Engineer: The target is an inner membrane protein from Enterobacterales, possibly a single domain of it: MPLIPLREVAGWEHDLHAAMNNIQDEIDLVGESAASIDAYAATDPAECFAVLSEYFFSAPELFAPRFPALWQRFCHFYRQDPLARRRENGLQDEGDRRIVH

The starting design is a 94-residue minibinder: MSEIELLRRYARGFRSVDSVEEAFARARAFRADFPGNEAARSLARLIDAGFSMFELFYERHGPRGSHEEVDRVFKRLGRVNVQMLQELIDDLER

Here is the predicted structure of the unmutated complex.
Amino acid sequence: MPLIPLREVAGWEHDLHAAMNNIQDEIDLVGESAASIDAYAATDPAECFAVLSEYFFSAPELFAPRFPALWQRFCHFYRQDPLARRRENGLQDEGDRRIVH
Amino acid sequence: MSEIELLRRYARGFRSVDSVEEAFARARAFRADFPGNEAARSLARLIDAGFSMFELFYERHGPRGSHEEVDRVFKRLGRVNVQMLQELIDDLER
Repeated sequence: MPLIPLREVAGWEHDLHAAMNNIQDEIDLVGESAASIDAYAATDPAECFAVLSEYFFSAPELFAPRFPALWQRFCHFYRQDPLARRRENGLQDEGDRRIVH
Repeated sequence: MSEIELLRRYARGFRSVDSVEEAFARARAFRADFPGNEAARSLARLIDAGFSMFELFYERHGPRGSHEEVDRVFKRLGRVNVQMLQELIDDLER
């Protein structure tokens, strides 16, 4: 199975660690129970990726404005934009998000 | 078994993935069961890519090394896969 290109790994790691630090700062400020993102996201890049993948689909409004660079990486990775899809569902007919290569 | 029922079976299976080997085995099986369905093939690539991202970060940074951590991460990715499968099922039932 293809892995992401090695040259992209450093960018992913940078953006995930920035998100981890931001999430940890919130937890430090308000406590785990009051934090808006699952605390496991701050523990390592694999957990961060998995937690944010859930938020990407289930709560894109909590992800996209908070981590805009990482949001763009996720949209490219999953080949869709769940935030745009929610806006389309609220304004006009539903269109599926096509995967284009 | 109907294609929709087979998709539902894969959705249940991806929810319960507990290891890297199991994850890739399920992804390979899913890909093989739908060779003539382009939407399913696209989804199979995304499922493979998600598990590969976890494996890459796990190898480079390592989870805390516990069985519970691996289980937790693969259950989260399994829920993502289930969400994508459910969307495909819903499209096919329309």

Where do they meet?

Analyst: Binder helix 3 lies against a largely nonpolar patch including target V9, W12, F49 and F77. Helix 4 crosses target A50 and F57 and meets the target's acidic D38, E47 and E54. Every structure and outcome here is predicted, and none is measured.

Engineer: What do L56F and Y58F do in helix 3?

Analyst: The variant is a better predicted binder and becomes the parent sequence. Position 56 still rests on target V9, and 58 still grazes target A46. Binder S52 gains target L3, while binder F57 loses target F49. These shifts don't clearly explain the gain, and neither substitution is isolated.

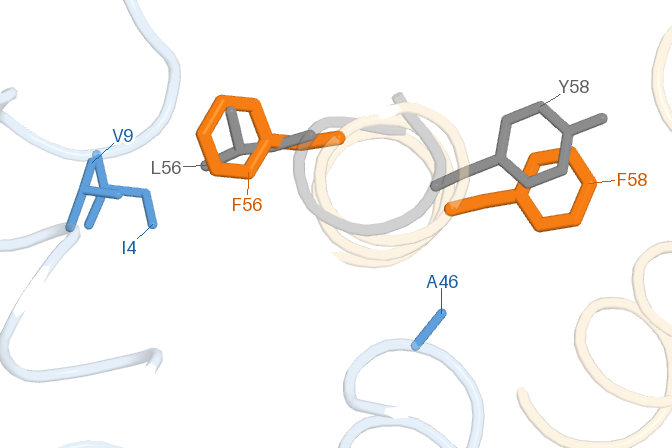
L56F and Y58F near target I4, V9 and A46, with old side chains gray, new ones orange and target residues blue. These views use one predicted model apiece and draw its polar contacts as dashes; the text follows the consensus of the predictions, so the two can differ.

Engineer: And S52E, in the same helix?

Analyst: It is predicted to be damaging. Serine sits against target L3, whereas glutamate only brushes target P2 and L3. A charge may suit these nonpolar neighbors poorly.

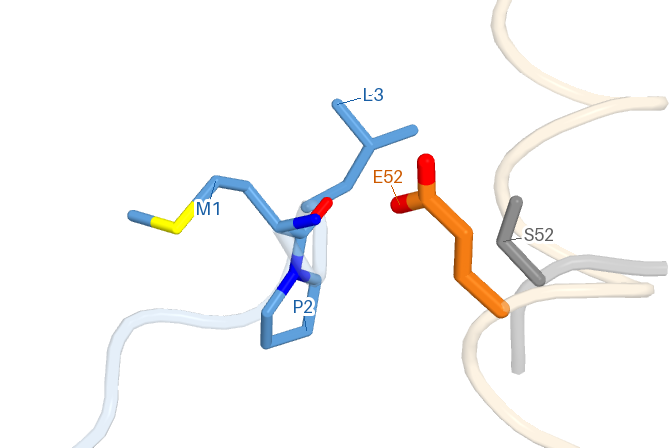
S52E beside target M1, P2 and L3.

Engineer: What about R76H with Q83S, in helix 4?

Analyst: The pair is predicted to destabilize the complex greatly. In the parent sequence, R76 forms salt bridges with target D38 and E54, while Q83 lies against target F57 and hydrogen-bonds to its backbone. The variant has no reliable placement, so its contacts are unknown.

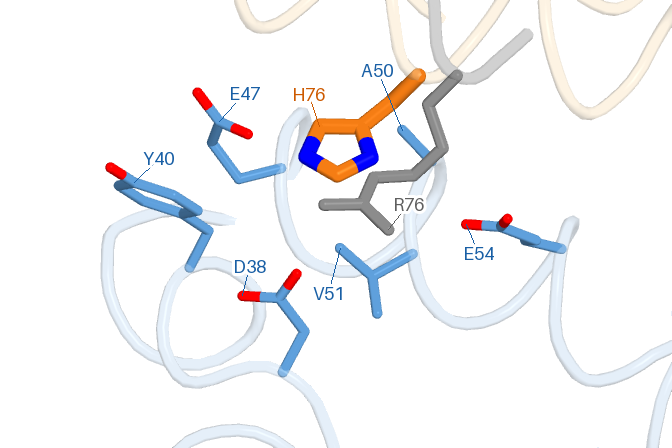
R76H with target D38, A50, V51 and E54.

Engineer: How do binder F57L and E87N fare?

Analyst: They are predicted to be advantageous, and both carry forward. Leucine keeps target L16, P45 and A46, trading target W12 for F49. N87 replaces a salt bridge to target R85 with packing and a backbone hydrogen bond, and binder D91 now pairs with that arginine. Either region could supply the gain.

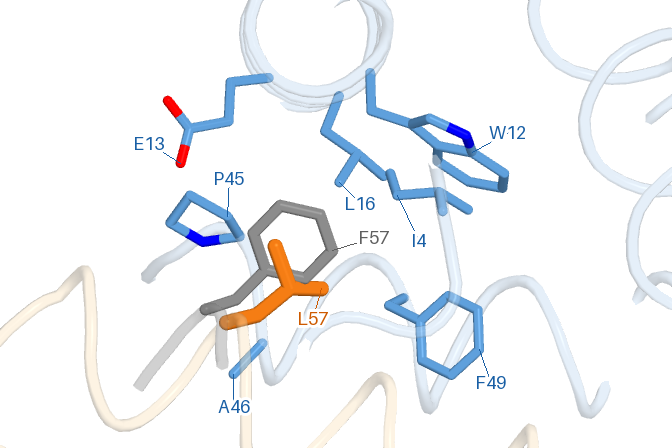
F57L among target W12, L16, P45, A46 and F49.

Engineer: What happens with E69H and D91Y, at opposite ends of helix 4?

Analyst: That variant is a poorer predicted binder. H69 stays against target E47 without glutamate's like charge. But Y91 loses the salt bridge to target R85, and binder N87 stops packing there, which may outweigh any relief at 69.

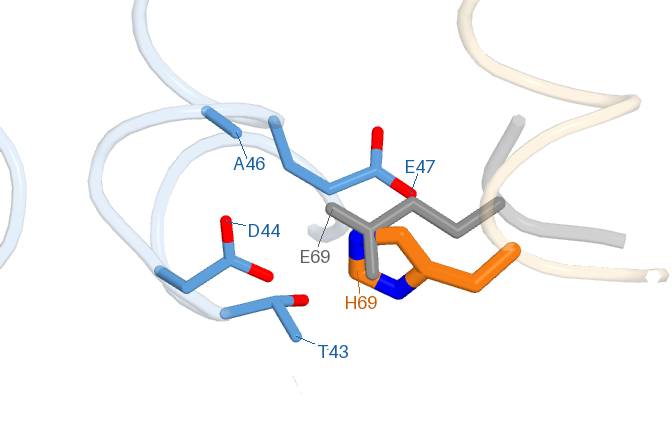
E69H near target D44 and E47.

Engineer: And D91Y with R72A?

Analyst: This is predicted to be severely damaging. The same contacts with target R85 disappear, and alanine also gives up arginine's packing against target Y40 and salt bridge to target E47. The larger drop suggests R72 matters, though it is not changed alone.

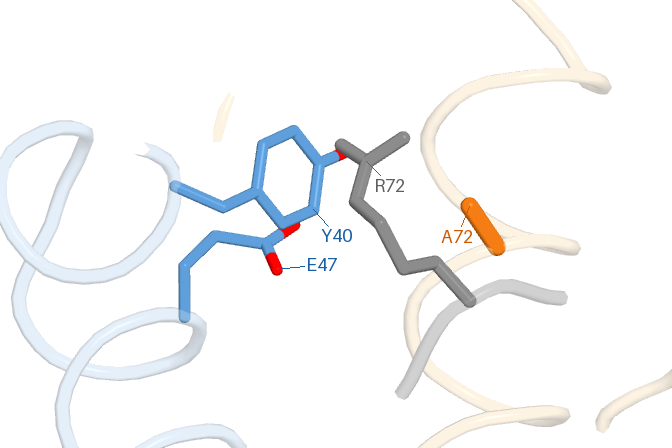
R72A beside target Y40 and E47.

Engineer: What of E69K with V80S?

Analyst: The variant is a far poorer predicted binder, and how it docks is uncertain. In the parent sequence, V80 nestles against target S53, E54 and F57. A small polar serine may fill that space badly, but lysine's share is unresolved.

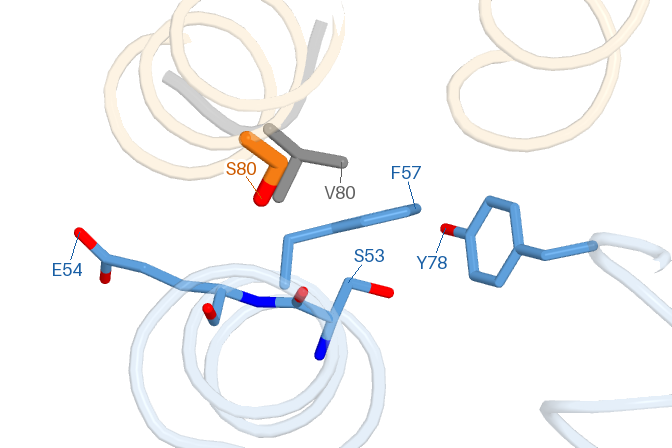
V80S with target S53, E54 and F57.

Engineer: Suppose R76H comes with F54L.

Analyst: They are predicted to be tolerated, with little change, and the parent sequence stays. Position 54 shifts from target A46 to F49. H76 keeps arginine's packing against target A50 and V51, with a hydrogen bond to target E54 replacing the salt bridges. That casts suspicion on Q83S earlier, although the backgrounds differ.

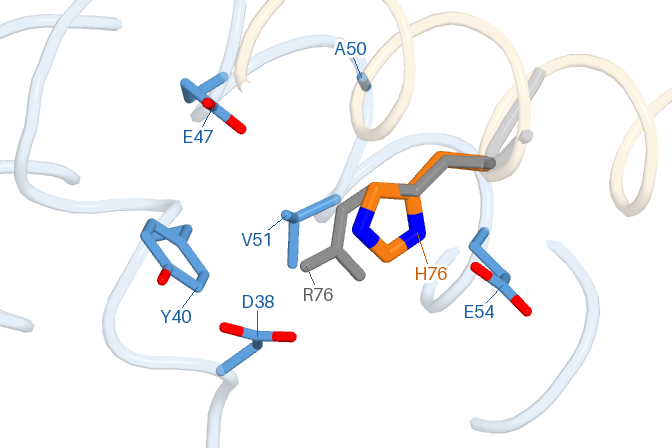
R76H near target D38, A50, V51 and E54.

Engineer: Back in helix 3, what about L46F and E59W?

Analyst: They are predicted to destabilize the complex strongly. F46 keeps leucine's contact with target Y78 and adds target R79 and Q80, while position 59 has no consistent partner before or after. The contacts don't explain the loss.

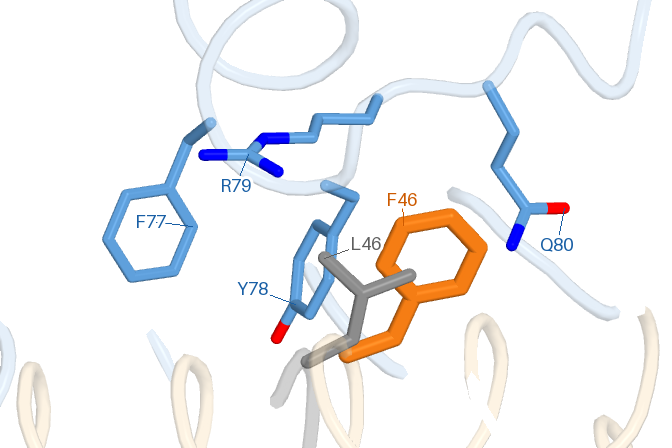
L46F beside target Y78, R79 and Q80.

Engineer: What does L77I do alone, in helix 4?

Analyst: It is predicted to be damaging. Isoleucine retains target A50 and adds target F49, while binder R45 approaches the like charge of target R79. Branching near the backbone may suit this helix less well than leucine's shape.

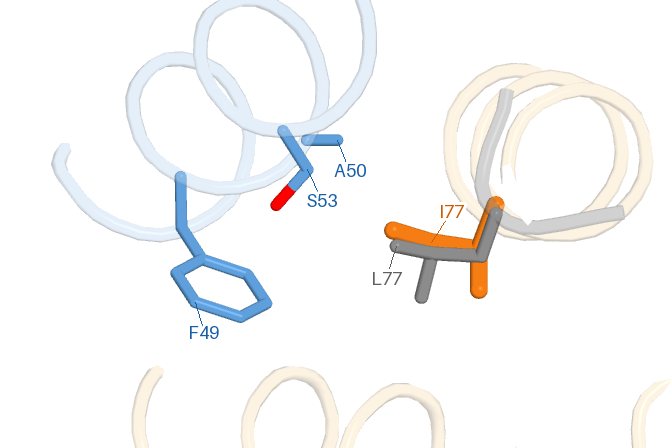
L77I with target F49, A50 and S53.

Engineer: And L77I together with Q83N?

Analyst: This too is a poorer predicted binder than the parent sequence. I77 again adds target F49, and the shorter amide at 83 still reaches target F57. L77I alone could account for the decline.

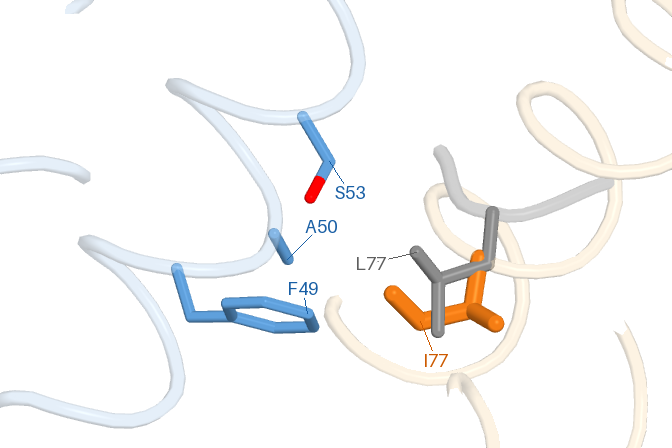
L77I, from the paired variant, near target F49, A50 and S53.

Engineer: How about F58V and R60Y, in helix 3?

Analyst: The pair is predicted to destabilize the complex. Position 58 only skims target A46 either way. Tyrosine lies against target V9 and E13 but cannot form arginine's salt bridge to that glutamate, a plausible cause.

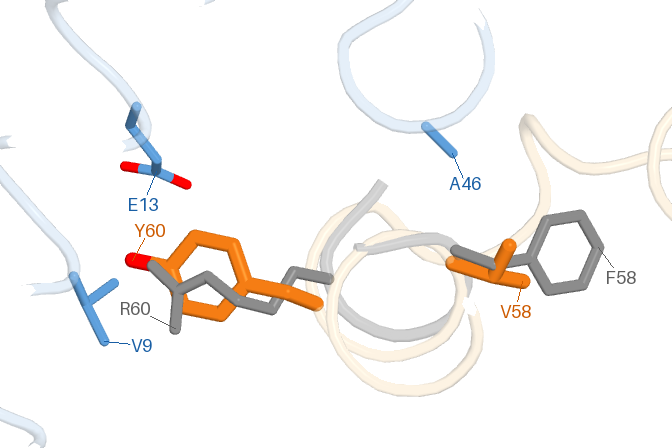
R60Y and F58V with target V9, E13 and A46.

Engineer: What about E69A alone?

Analyst: It is predicted to stabilize the complex and joins the parent sequence. Glutamate sits close to the acidic target D44 and E47, whereas alanine just grazes the latter, so reduced repulsion is the likely reason. Histidine and lysine also remove the acid, but their accompanying substitutions may mask any benefit.

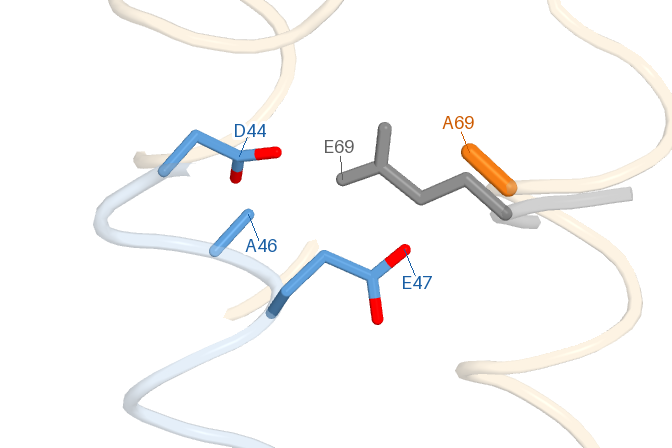
E69A near target D44, A46 and E47.

Engineer: And H61N with V80A?

Analyst: The result is a much poorer predicted binder. N61 keeps target P45 but loses histidine's hydrogen bond to target E13. A80 holds target S53 but no longer reaches target E54 or F57. Both shorter side chains may contribute.

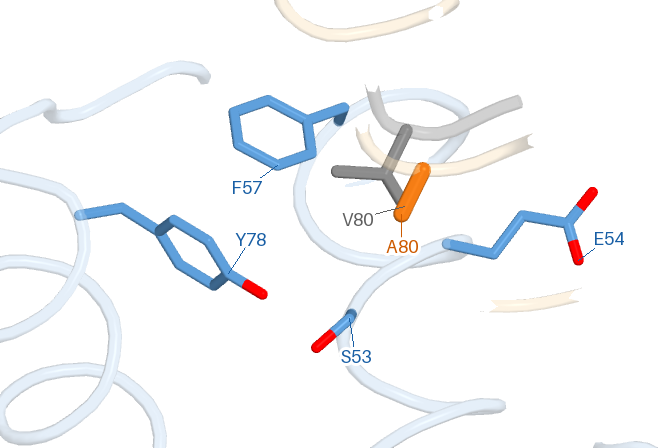
V80A beside target S53, E54 and F57.

Engineer: What comes of G50L and V73K?

Analyst: They are predicted to be highly damaging. Valine rests on target E47 and A50; lysine leaves the alanine and forms salt bridges with target D44 and E47. L50 presses on target F49 and Y78, where glycine makes little contact, and binder A49 loses target F77. Added bulk may disturb the fit despite the favorable charges.

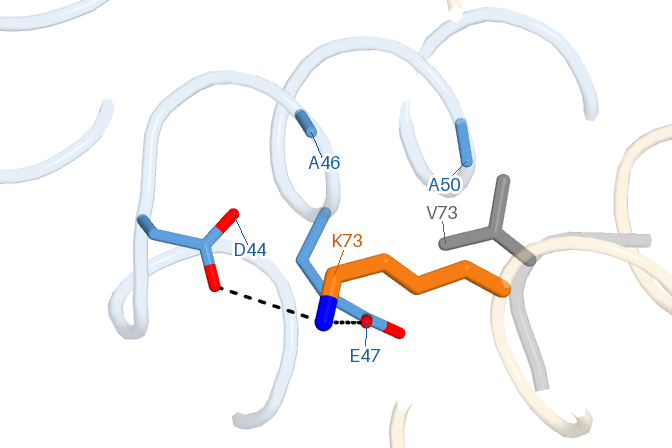
V73K among target D44, A46, E47 and A50.

Engineer: And A49I in helix 3, with G62D in the following loop?

Analyst: These are predicted to destabilize the complex sharply. I49 keeps target F77 and adds target L3, but binder F54 loses target A46. G62 lightly touches target D44, whereas aspartate finds no lasting partner. Crowding, lost loop flexibility or charge repulsion could each be responsible.

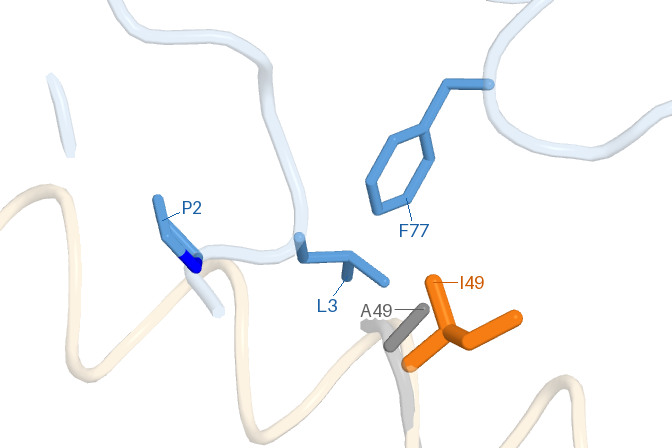
A49I near target P2, L3 and F77.

Engineer: Which design is best overall?

Analyst: The one carrying L56F, F57L, Y58F, E69A and E87N, a far better predicted binder than the start, with a confidently modelled interface: MSEIELLRRYARGFRSVDSVEEAFARARAFRADFPGNEAARSLARLIDAGFSMFEFLFERHGPRGSHEAVDRVFKRLGRVNVQMLQNLIDDLER

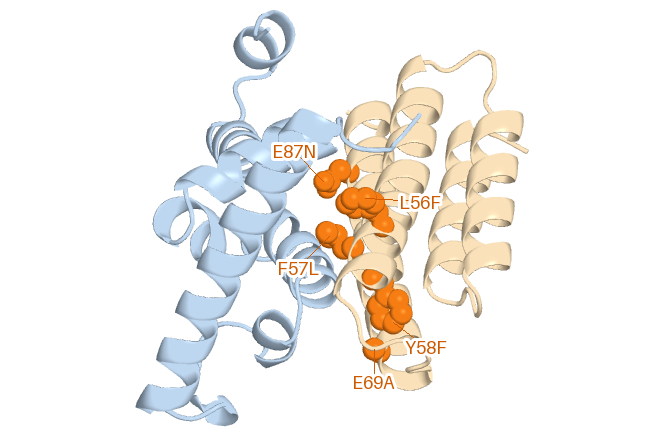
The final complex, with the target pale blue, the binder pale orange and side chains differing from the start as orange spheres.

Engineer: So what does this target want from a binder?

Analyst: The predictions favor a closely fitted nonpolar center. On helix 3, binder M53, F56 and L57 cover the patch around target V9, W12 and F49. On helix 4, binder V73, L77, V80 and M84 run from target A50 to F57, with leucine preferred over isoleucine at 77.

Around that center, they favor complementary polar groups: binder R60 and H61 for target E13, binder R72 for target E47, and binder N87 and D91 for target R85. Glutamine looks worth keeping at 83, while 76 appears to accept arginine or histidine.

They argue against glutamate at binder 52 or 69. Less certainly, because those substitutions come in pairs, they also disfavor shrinking V80 or adding bulk at 46, 49, 50 and 73, even when it creates new contacts.